Mutating a minibinder against an EF-hand domain pair

The target was an EF-hand domain pair from Hexamita inflata.

Target sequence: MPKYDYSQVMVMFNEADTGAKNKALQFTEITTYFTKKGIEFDKVKAKEVFDRVDLAGQKGKGKKDHNLQLDEFEEFCNELFP

Starting binder: SMNLSLAQILALIRRLERMGRRAFRNFKRTARTSKRRNRMYSNELDRLAGRTAVLLDMRAAVRAAMAS

Predicted structure:
Amino acid sequence: MPKYDYSQVMVMFNEADTGAKNKALQFTEITTYFTKKGIEFDKVKAKEVFDRVDLAGQKGKGKKDHNLQLDEFEEFCNELFP
Amino acid sequence: SMNLSLAQILALIRRLERMGRRAFRNFKRTARTSKRRNRMYSNELDRLAGRTAVLLDMRAAVRAAMAS
């Protein structure tokens, strides 16, 4: 059972998306947000999960676009905080 | 003062979750078809997230009071 439910993920996503407000999060926006909120995390593992989820979300393009949309961020949080 | 029960708070959170999932689907669907509607759903997502945050704070406060 994941640590964060969808409602919590949605709120975190919105709060972390402070820059362009484009409904997509760069890795640095995520880590800055977690640090600001005092959320402990393994940064090495977080980067590995981010890259994997980002690549999977490209639907066969074979290149990362370096951001996560809400559904990808949900996957990221569930894997990083099982 | 306004006193919501835990059950009422949970019901509102579930409703906002359903609305949020629908709004996100529509946000994705309109990304290439309508700039105006895409912006509308983006704004809806912002509003839903704000309302959800308040309800999550209320849920936490009620749970803390019940545990004390």
């Amino acid at each position: 059972m994941p640590k964060y439910d969808y409602s919590q993920v949605m709120v975190m996503f919105n709060e972390a998306d402070t820059g362009a407000k484009n409904k997509a999060l760069q890795f640095t926006e995520i880590t800055t947000y977690f640090t600001k909120k005092g959320i402990e995390f393994d940064k090495v593992k977080a980067k590995e999960v981010f890259d994997r989820v980002d690549l999977a979300g490209q639907k066969g393009k074979g290149k990362k676009d370096h951001n996560l949309q809400l559904d990808e961020f949900e996957e990221f949080c569930n894997e990083l905080f099982p | 003062s306004m006193n919501l029960s835990l059950a009422q708070i949970l019901a509102l959170i579930r409703r906002l979750e359903r609305m949020g999932r629908r709004a996100f689907r529509n946000f994705k669907r309109t990304a290439r078809t309508s700039k105006r509607r895409n912006r509308m759903y983006s704004n809806e997502l912002d509003r839903l997230a704000g309302r959800t945050a308040v309800l999550l704070d209320m849920r936490a406060a009620v749970r803390a009071a019940m545990a004390s």

Every structure and binding effect described here was predicted by computation, not measured.

The first design, F27Y+T52M+A53K, scored above the starting binder. On binder helix 2, Lys53 kept alanine's contact with target Val11 and added a salt bridge to Glu15, though it sat near the like-charged target Lys37. Binder Met52 still lay against target Ser7, Met10 and Val11, and Tyr27 on helix 1 against target Lys23. The new bridge was a plausible source of the gain, but no mutation was tested alone. All three were carried forward as the current lead.

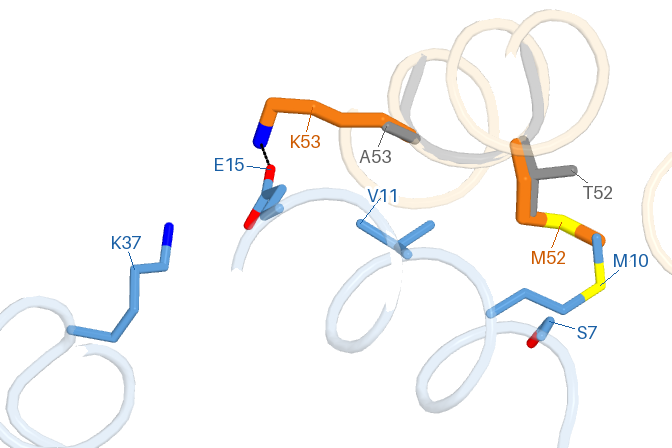
T52M and A53K with target Ser7, Met10, Val11, Glu15 and Lys37, showing old side chains in gray, new ones in orange and target residues in blue. Dashes in these pictures mark polar contacts in a single prediction; the text goes by what most predictions agree on, which may be fewer bonds.

With R21L+L48W, predicted affinity was far lower. Leu21 on binder helix 1 still touched target Tyr6 but could not replace arginine's salt bridge to Glu74. On helix 2, the bulky Trp48 pressed against target Met10, which leucine had only grazed. The binder shifted position, perhaps because of the lost charge, the added bulk or both.

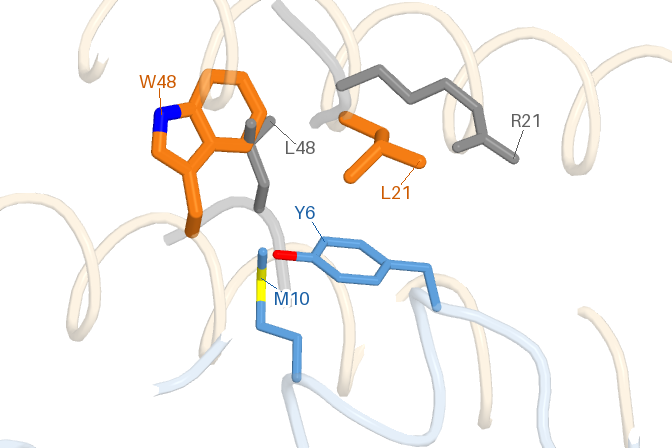
R21L and L48W with target Tyr6 and Met10, the old binder overlaid on the new pose.

L45R+A49K+L56M scored far below the current lead. These helix 2 positions had rested against the target: Leu45 on Lys23, Ala49 on Asn14, and Leu56 on Ser7, Gln8 and Val11. The variant could not be placed reliably, so repulsion between binder Arg45 and target Lys23 was only a possible explanation.

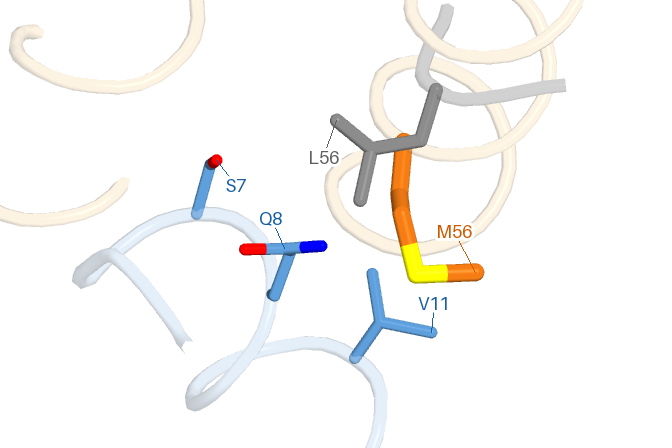
L56M overlaid on the earlier pose, with target Ser7, Gln8 and Val11.

Y27F+V54R left predicted affinity essentially unchanged. Either ring at binder position 27 lay against target Lys23, suggesting that the tyrosine hydroxyl mattered little. Position 54 on helix 2 made no lasting contact as valine or arginine. Neither mutation was kept.

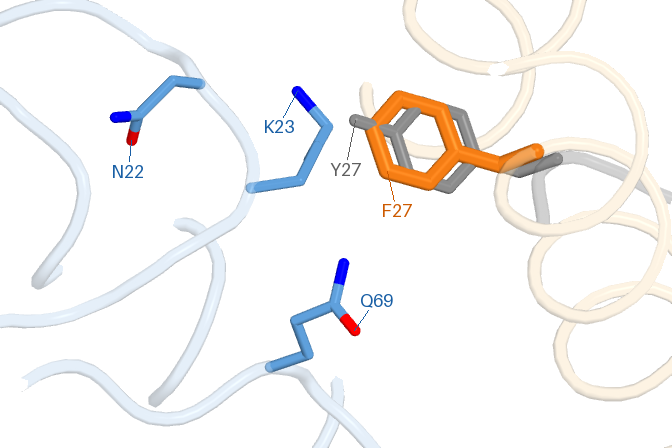
Y27F beside target Asn22, Lys23 and Gln69.

E17Q+F24I, both on helix 1, scored about level with the current lead. Binder Gln17 stayed against target Tyr6 and Ser7, removing a negative charge near Asp5 but losing a hydrogen bond to the Ser7 backbone, effects that may have canceled. Binder Phe24 had covered target Gln69, Leu70 and Asp71, whereas isoleucine reached only Leu70. The current lead stayed.

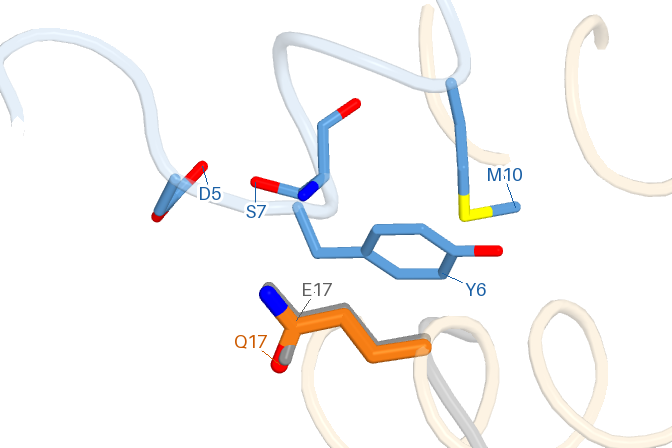
E17Q with target Asp5, Tyr6, Ser7 and Met10.

F24L+A49D was computed to be strongly unfavorable, and no trustworthy bound arrangement emerged. Since binder position 24 had just tolerated isoleucine, suspicion fell more on Asp49. It put a charge, which is costly to shield from water, where a small alanine had fitted against target Asn14.

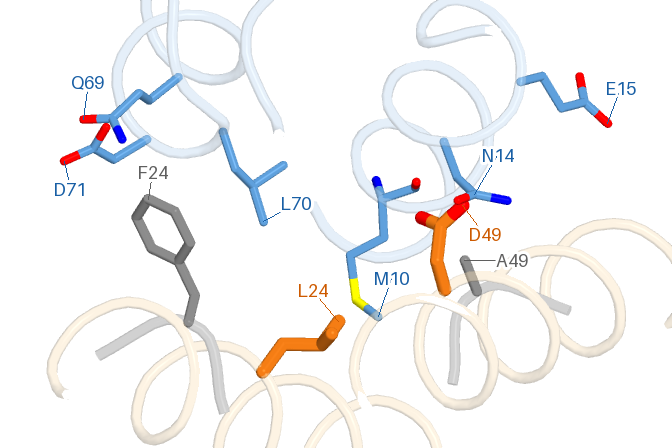
F24L and A49D overlaid on the earlier pose, with target Asn14, Glu15, Gln69, Leu70 and Asp71.

The E17N+F24Y+Y27A design was predicted to bind much more weakly. Binder Asn17 hydrogen-bonded to target Ser7, and Tyr24 still met target Leu70 and Asp71. Ala27, however, no longer reached target Lys23, and binder Ser42 and Leu45 lost hold of that lysine too. An aromatic ring can lie along a lysine's hydrocarbon stem, so removing it may have loosened the whole cluster.

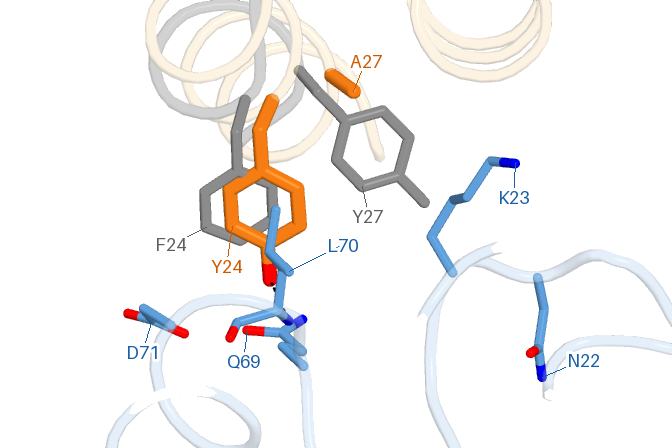
F24Y and Y27A with target Lys23, Gln69, Leu70 and Asp71.

E17L+R21P+F24I also scored far below the current lead. Binder Pro21 still touched target Tyr6, but the Glu74 salt bridge was gone, and proline tends to disrupt a helix. Binder Leu17 made only a backbone hydrogen bond to target Ser7, while Ile24 moved onto target Tyr6 and Met10. Binder Tyr27 also left target Lys23, consistent with a disturbed helix 1.

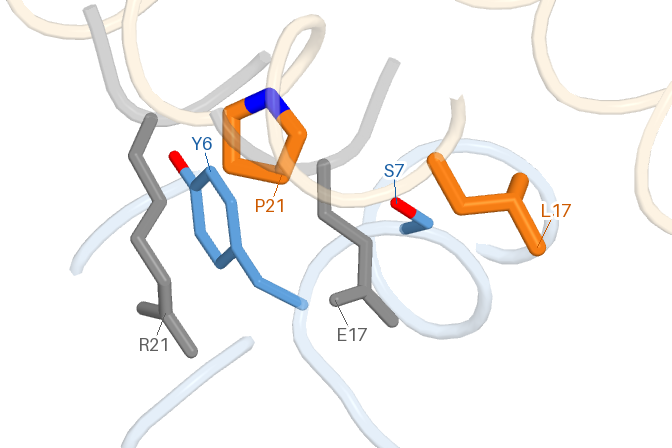
E17L and R21P with target Tyr6 and Ser7, the old binder overlaid on the new pose.

For R21E+M52E, predicted affinity was much lower. Reversing the charge at binder position 21 removed the bridge to target Glu74. Binder Glu52 hydrogen-bonded to target Ser7 and still touched Met10, but lost Val11, and the binder settled differently. Extra acids probably suited neither the acidic Glu74 nor the greasy Met10 and Val11 patch.

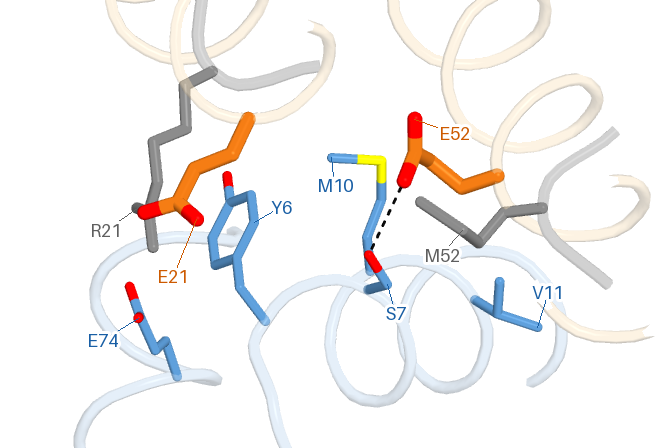
R21E and M52E with target Tyr6, Ser7, Met10, Val11 and Glu74.

R21N+A49T+K53Y was computed to be highly unfavorable. New hydrogen bonds formed, from binder Asn21 to target Tyr6 and from binder Thr49 to target Asn14. Yet the mutations removed the salt bridges to target Glu74 and Glu15, and binder Lys28 lost its bridge to target Asp71. Neutral hydrogen bonds apparently could not make up for those charge pairs.

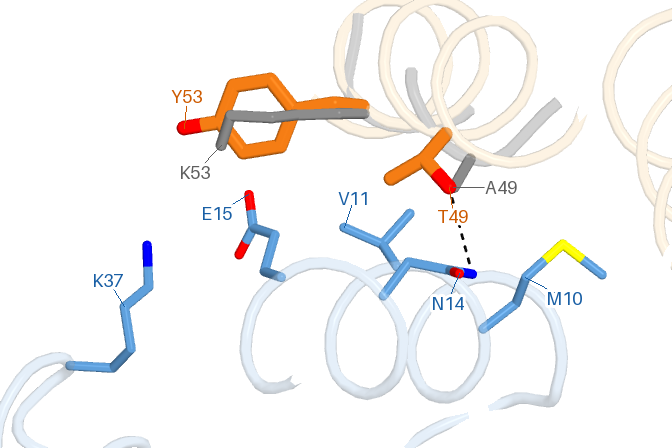
A49T and K53Y with target Val11, Asn14, Glu15 and Lys37.

F24T+M52A made no appreciable difference to predicted affinity. Binder Thr24 only brushed target Tyr6 and Leu70, and Ala52 scarcely reached target Ser7 and Val11. Large side chains thus seemed dispensable at both positions, although new contacts, such as binder Leu16 against target Met10, may have compensated. The pair was not carried forward.

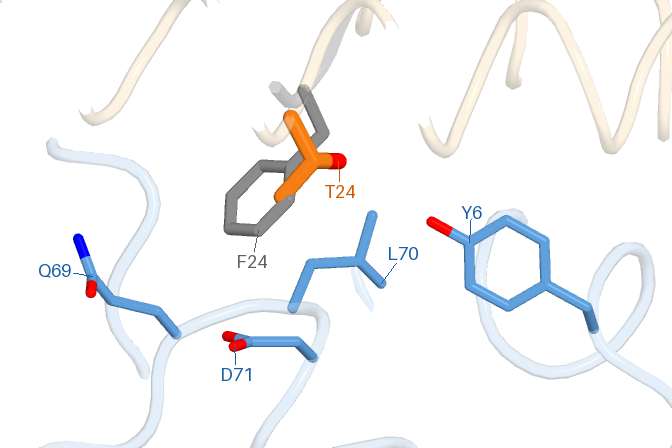
F24T with target Tyr6, Gln69, Leu70 and Asp71.

With M52K+R59Y, the binder was predicted to bind far more weakly. Its placement was too uncertain to read new contacts. Judging from the old ones, Lys52 would have brought a charge to target Met10 and Val11, while Tyr59, late in helix 2, could not have kept arginine's salt bridge to target Asp5.

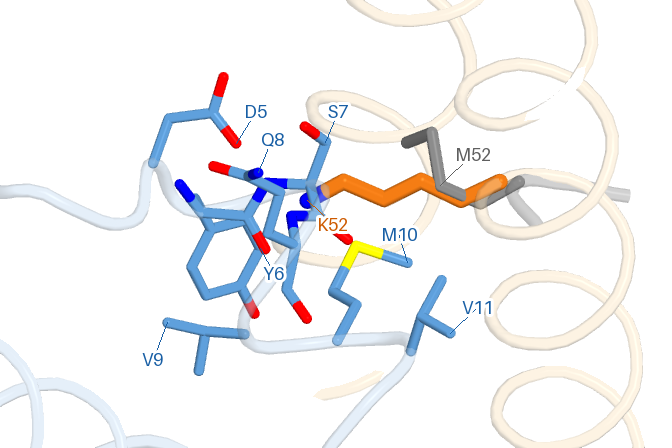
M52K overlaid on the earlier pose, with target residues Asp5 through Val11.

F24M+Y27H+S42T scored below the current lead. Binder Met24 retained target Gln69 and Leu70 but not Asp71, and His27 stayed against target Lys23. On helix 2, Thr42 touched that lysine without the hydrogen bond serine had made. The missing bond or the smaller, more polar ring at position 27 could have accounted for the drop.

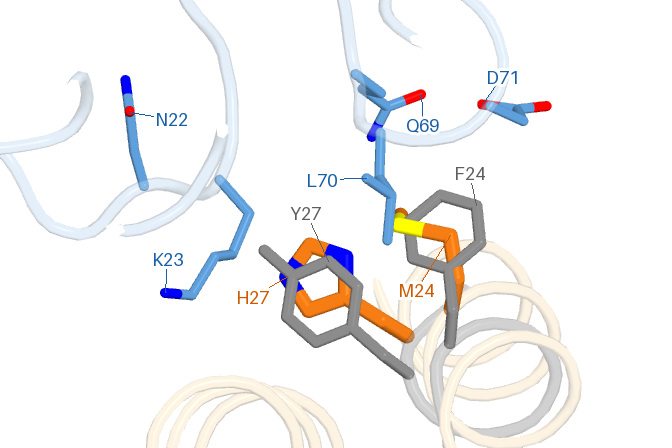
F24M and Y27H with target Lys23, Gln69, Leu70 and Asp71.

E17F+L56R gave a far lower predicted affinity, with no dependable model of the complex. Binder Leu56 had nestled against target Ser7, Gln8 and Val11, a spot that may not accommodate a long, charged arginine. A bulky Phe17 on the binder could also have crowded target Tyr6 and Ser7.

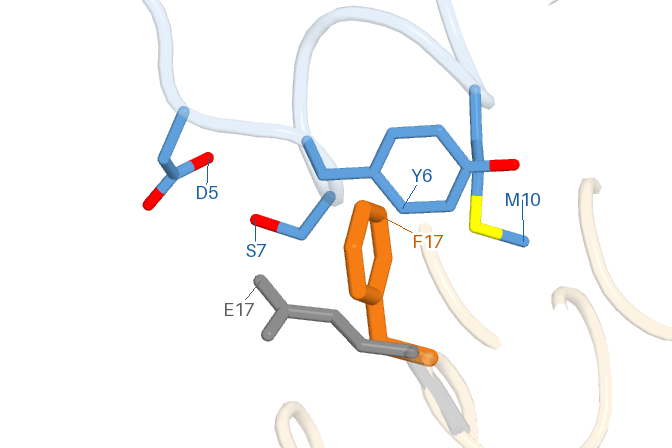
E17F overlaid on the earlier pose, with target Asp5, Tyr6, Ser7 and Met10.

E17H+K28R was computed to be roughly neutral and was not adopted. Binder His17 removed the like charge near target Asp5 and kept Tyr6, but gave up Ser7. Arg28 on helix 1 preserved the salt bridge to target Asp71, suggesting that either positive residue could serve there.

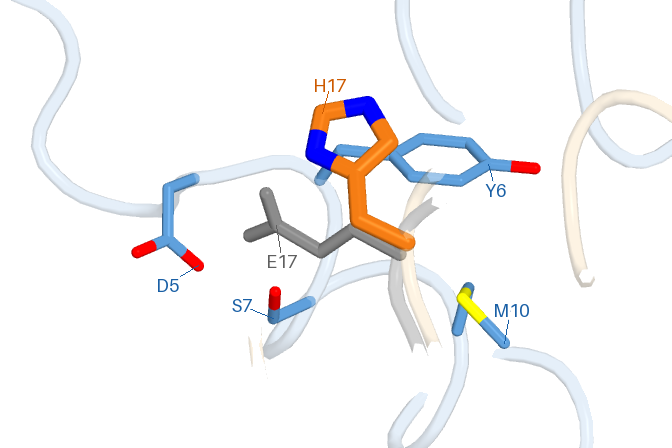
E17H with target Asp5, Tyr6, Ser7 and Met10.

I13L+E17R was predicted to bind more tightly than the current lead. Binder Arg17 remained against target Tyr6 and Ser7 and formed a salt bridge with Asp5, turning a likely repulsion into an attraction. Position 13 on helix 1 only skimmed target Ser7 before and after, so the charge reversal was the likelier cause. This design became the current lead.

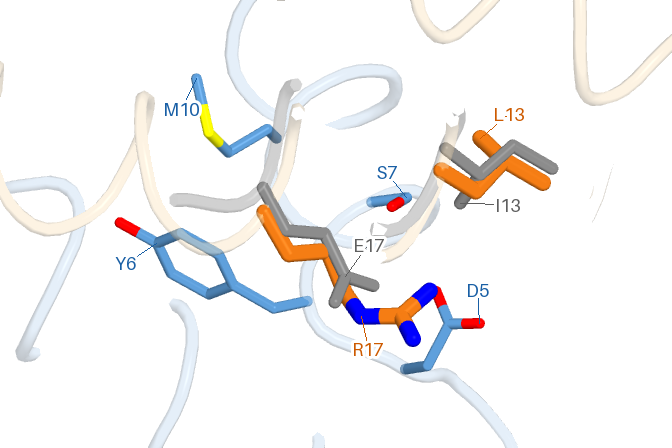
I13L and E17R with target Asp5, Tyr6, Ser7 and Met10.

L13V+R17S+S42T scored below that new lead. Binder Val13 remained peripheral, while the short Ser17 lost the bridge to target Asp5 and hardly reached Tyr6 or Ser7. Binder Thr42 again lacked the hydrogen bond to target Lys23, and Leu45 lost contact with that lysine. Either site could have contributed.

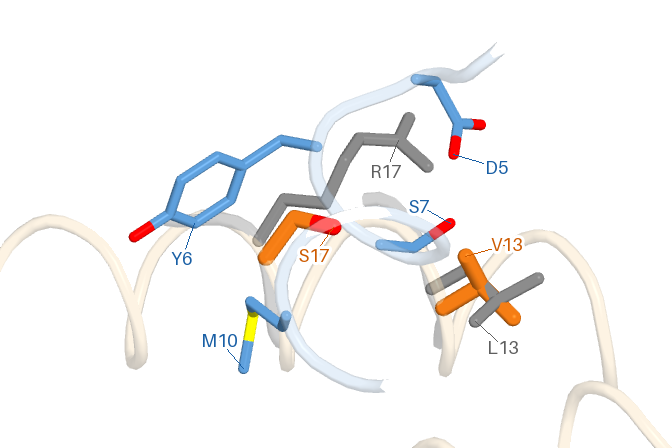
L13V and R17S with target Asp5, Tyr6, Ser7 and Met10.

The best design overall carried I13L+E17R+F27Y+T52M+A53K. It scored far above the starting binder, and its interface was predicted with confidence.

Final binder: SMNLSLAQILALLRRLRRMGRRAFRNYKRTARTSKRRNRMYSNELDRLAGRMKVLLDMRAAVRAAMAS

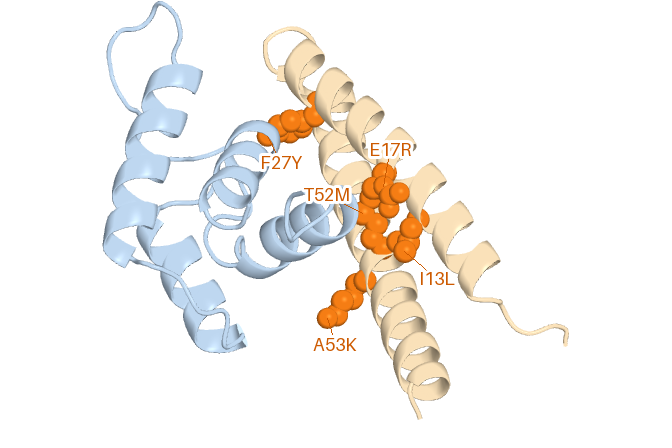
The final complex, with the target in pale blue, the binder in pale orange and side chains that differ from the start as orange spheres.

Taken together, the predictions favored positive binder side chains facing the target's acids: Arg17 and Arg59 at Asp5, Arg21 at Glu74, lysine or arginine at position 28 for Asp71, and Lys53 at Glu15. Every design that replaced Arg21 scored far lower, though always with other mutations present. Around target Lys23, they favored a binder cluster of tyrosine or phenylalanine at position 27, a hydrogen-bonding Ser42, a nonpolar Leu45 and a salt-bridging Asp46.

Along the target helix from Ser7 to Asn14, the predictions favored uncharged binder residues: a small Ala49, methionine or alanine at position 52, and Leu56. Binder positions 24 and 54 appeared more forgiving. The changes to avoid, as far as combined mutations could show, were charges at binder positions 45, 49, 52 and 56, proline within helix 1, loss of the ring at position 27, and trading salt bridges for neutral contacts.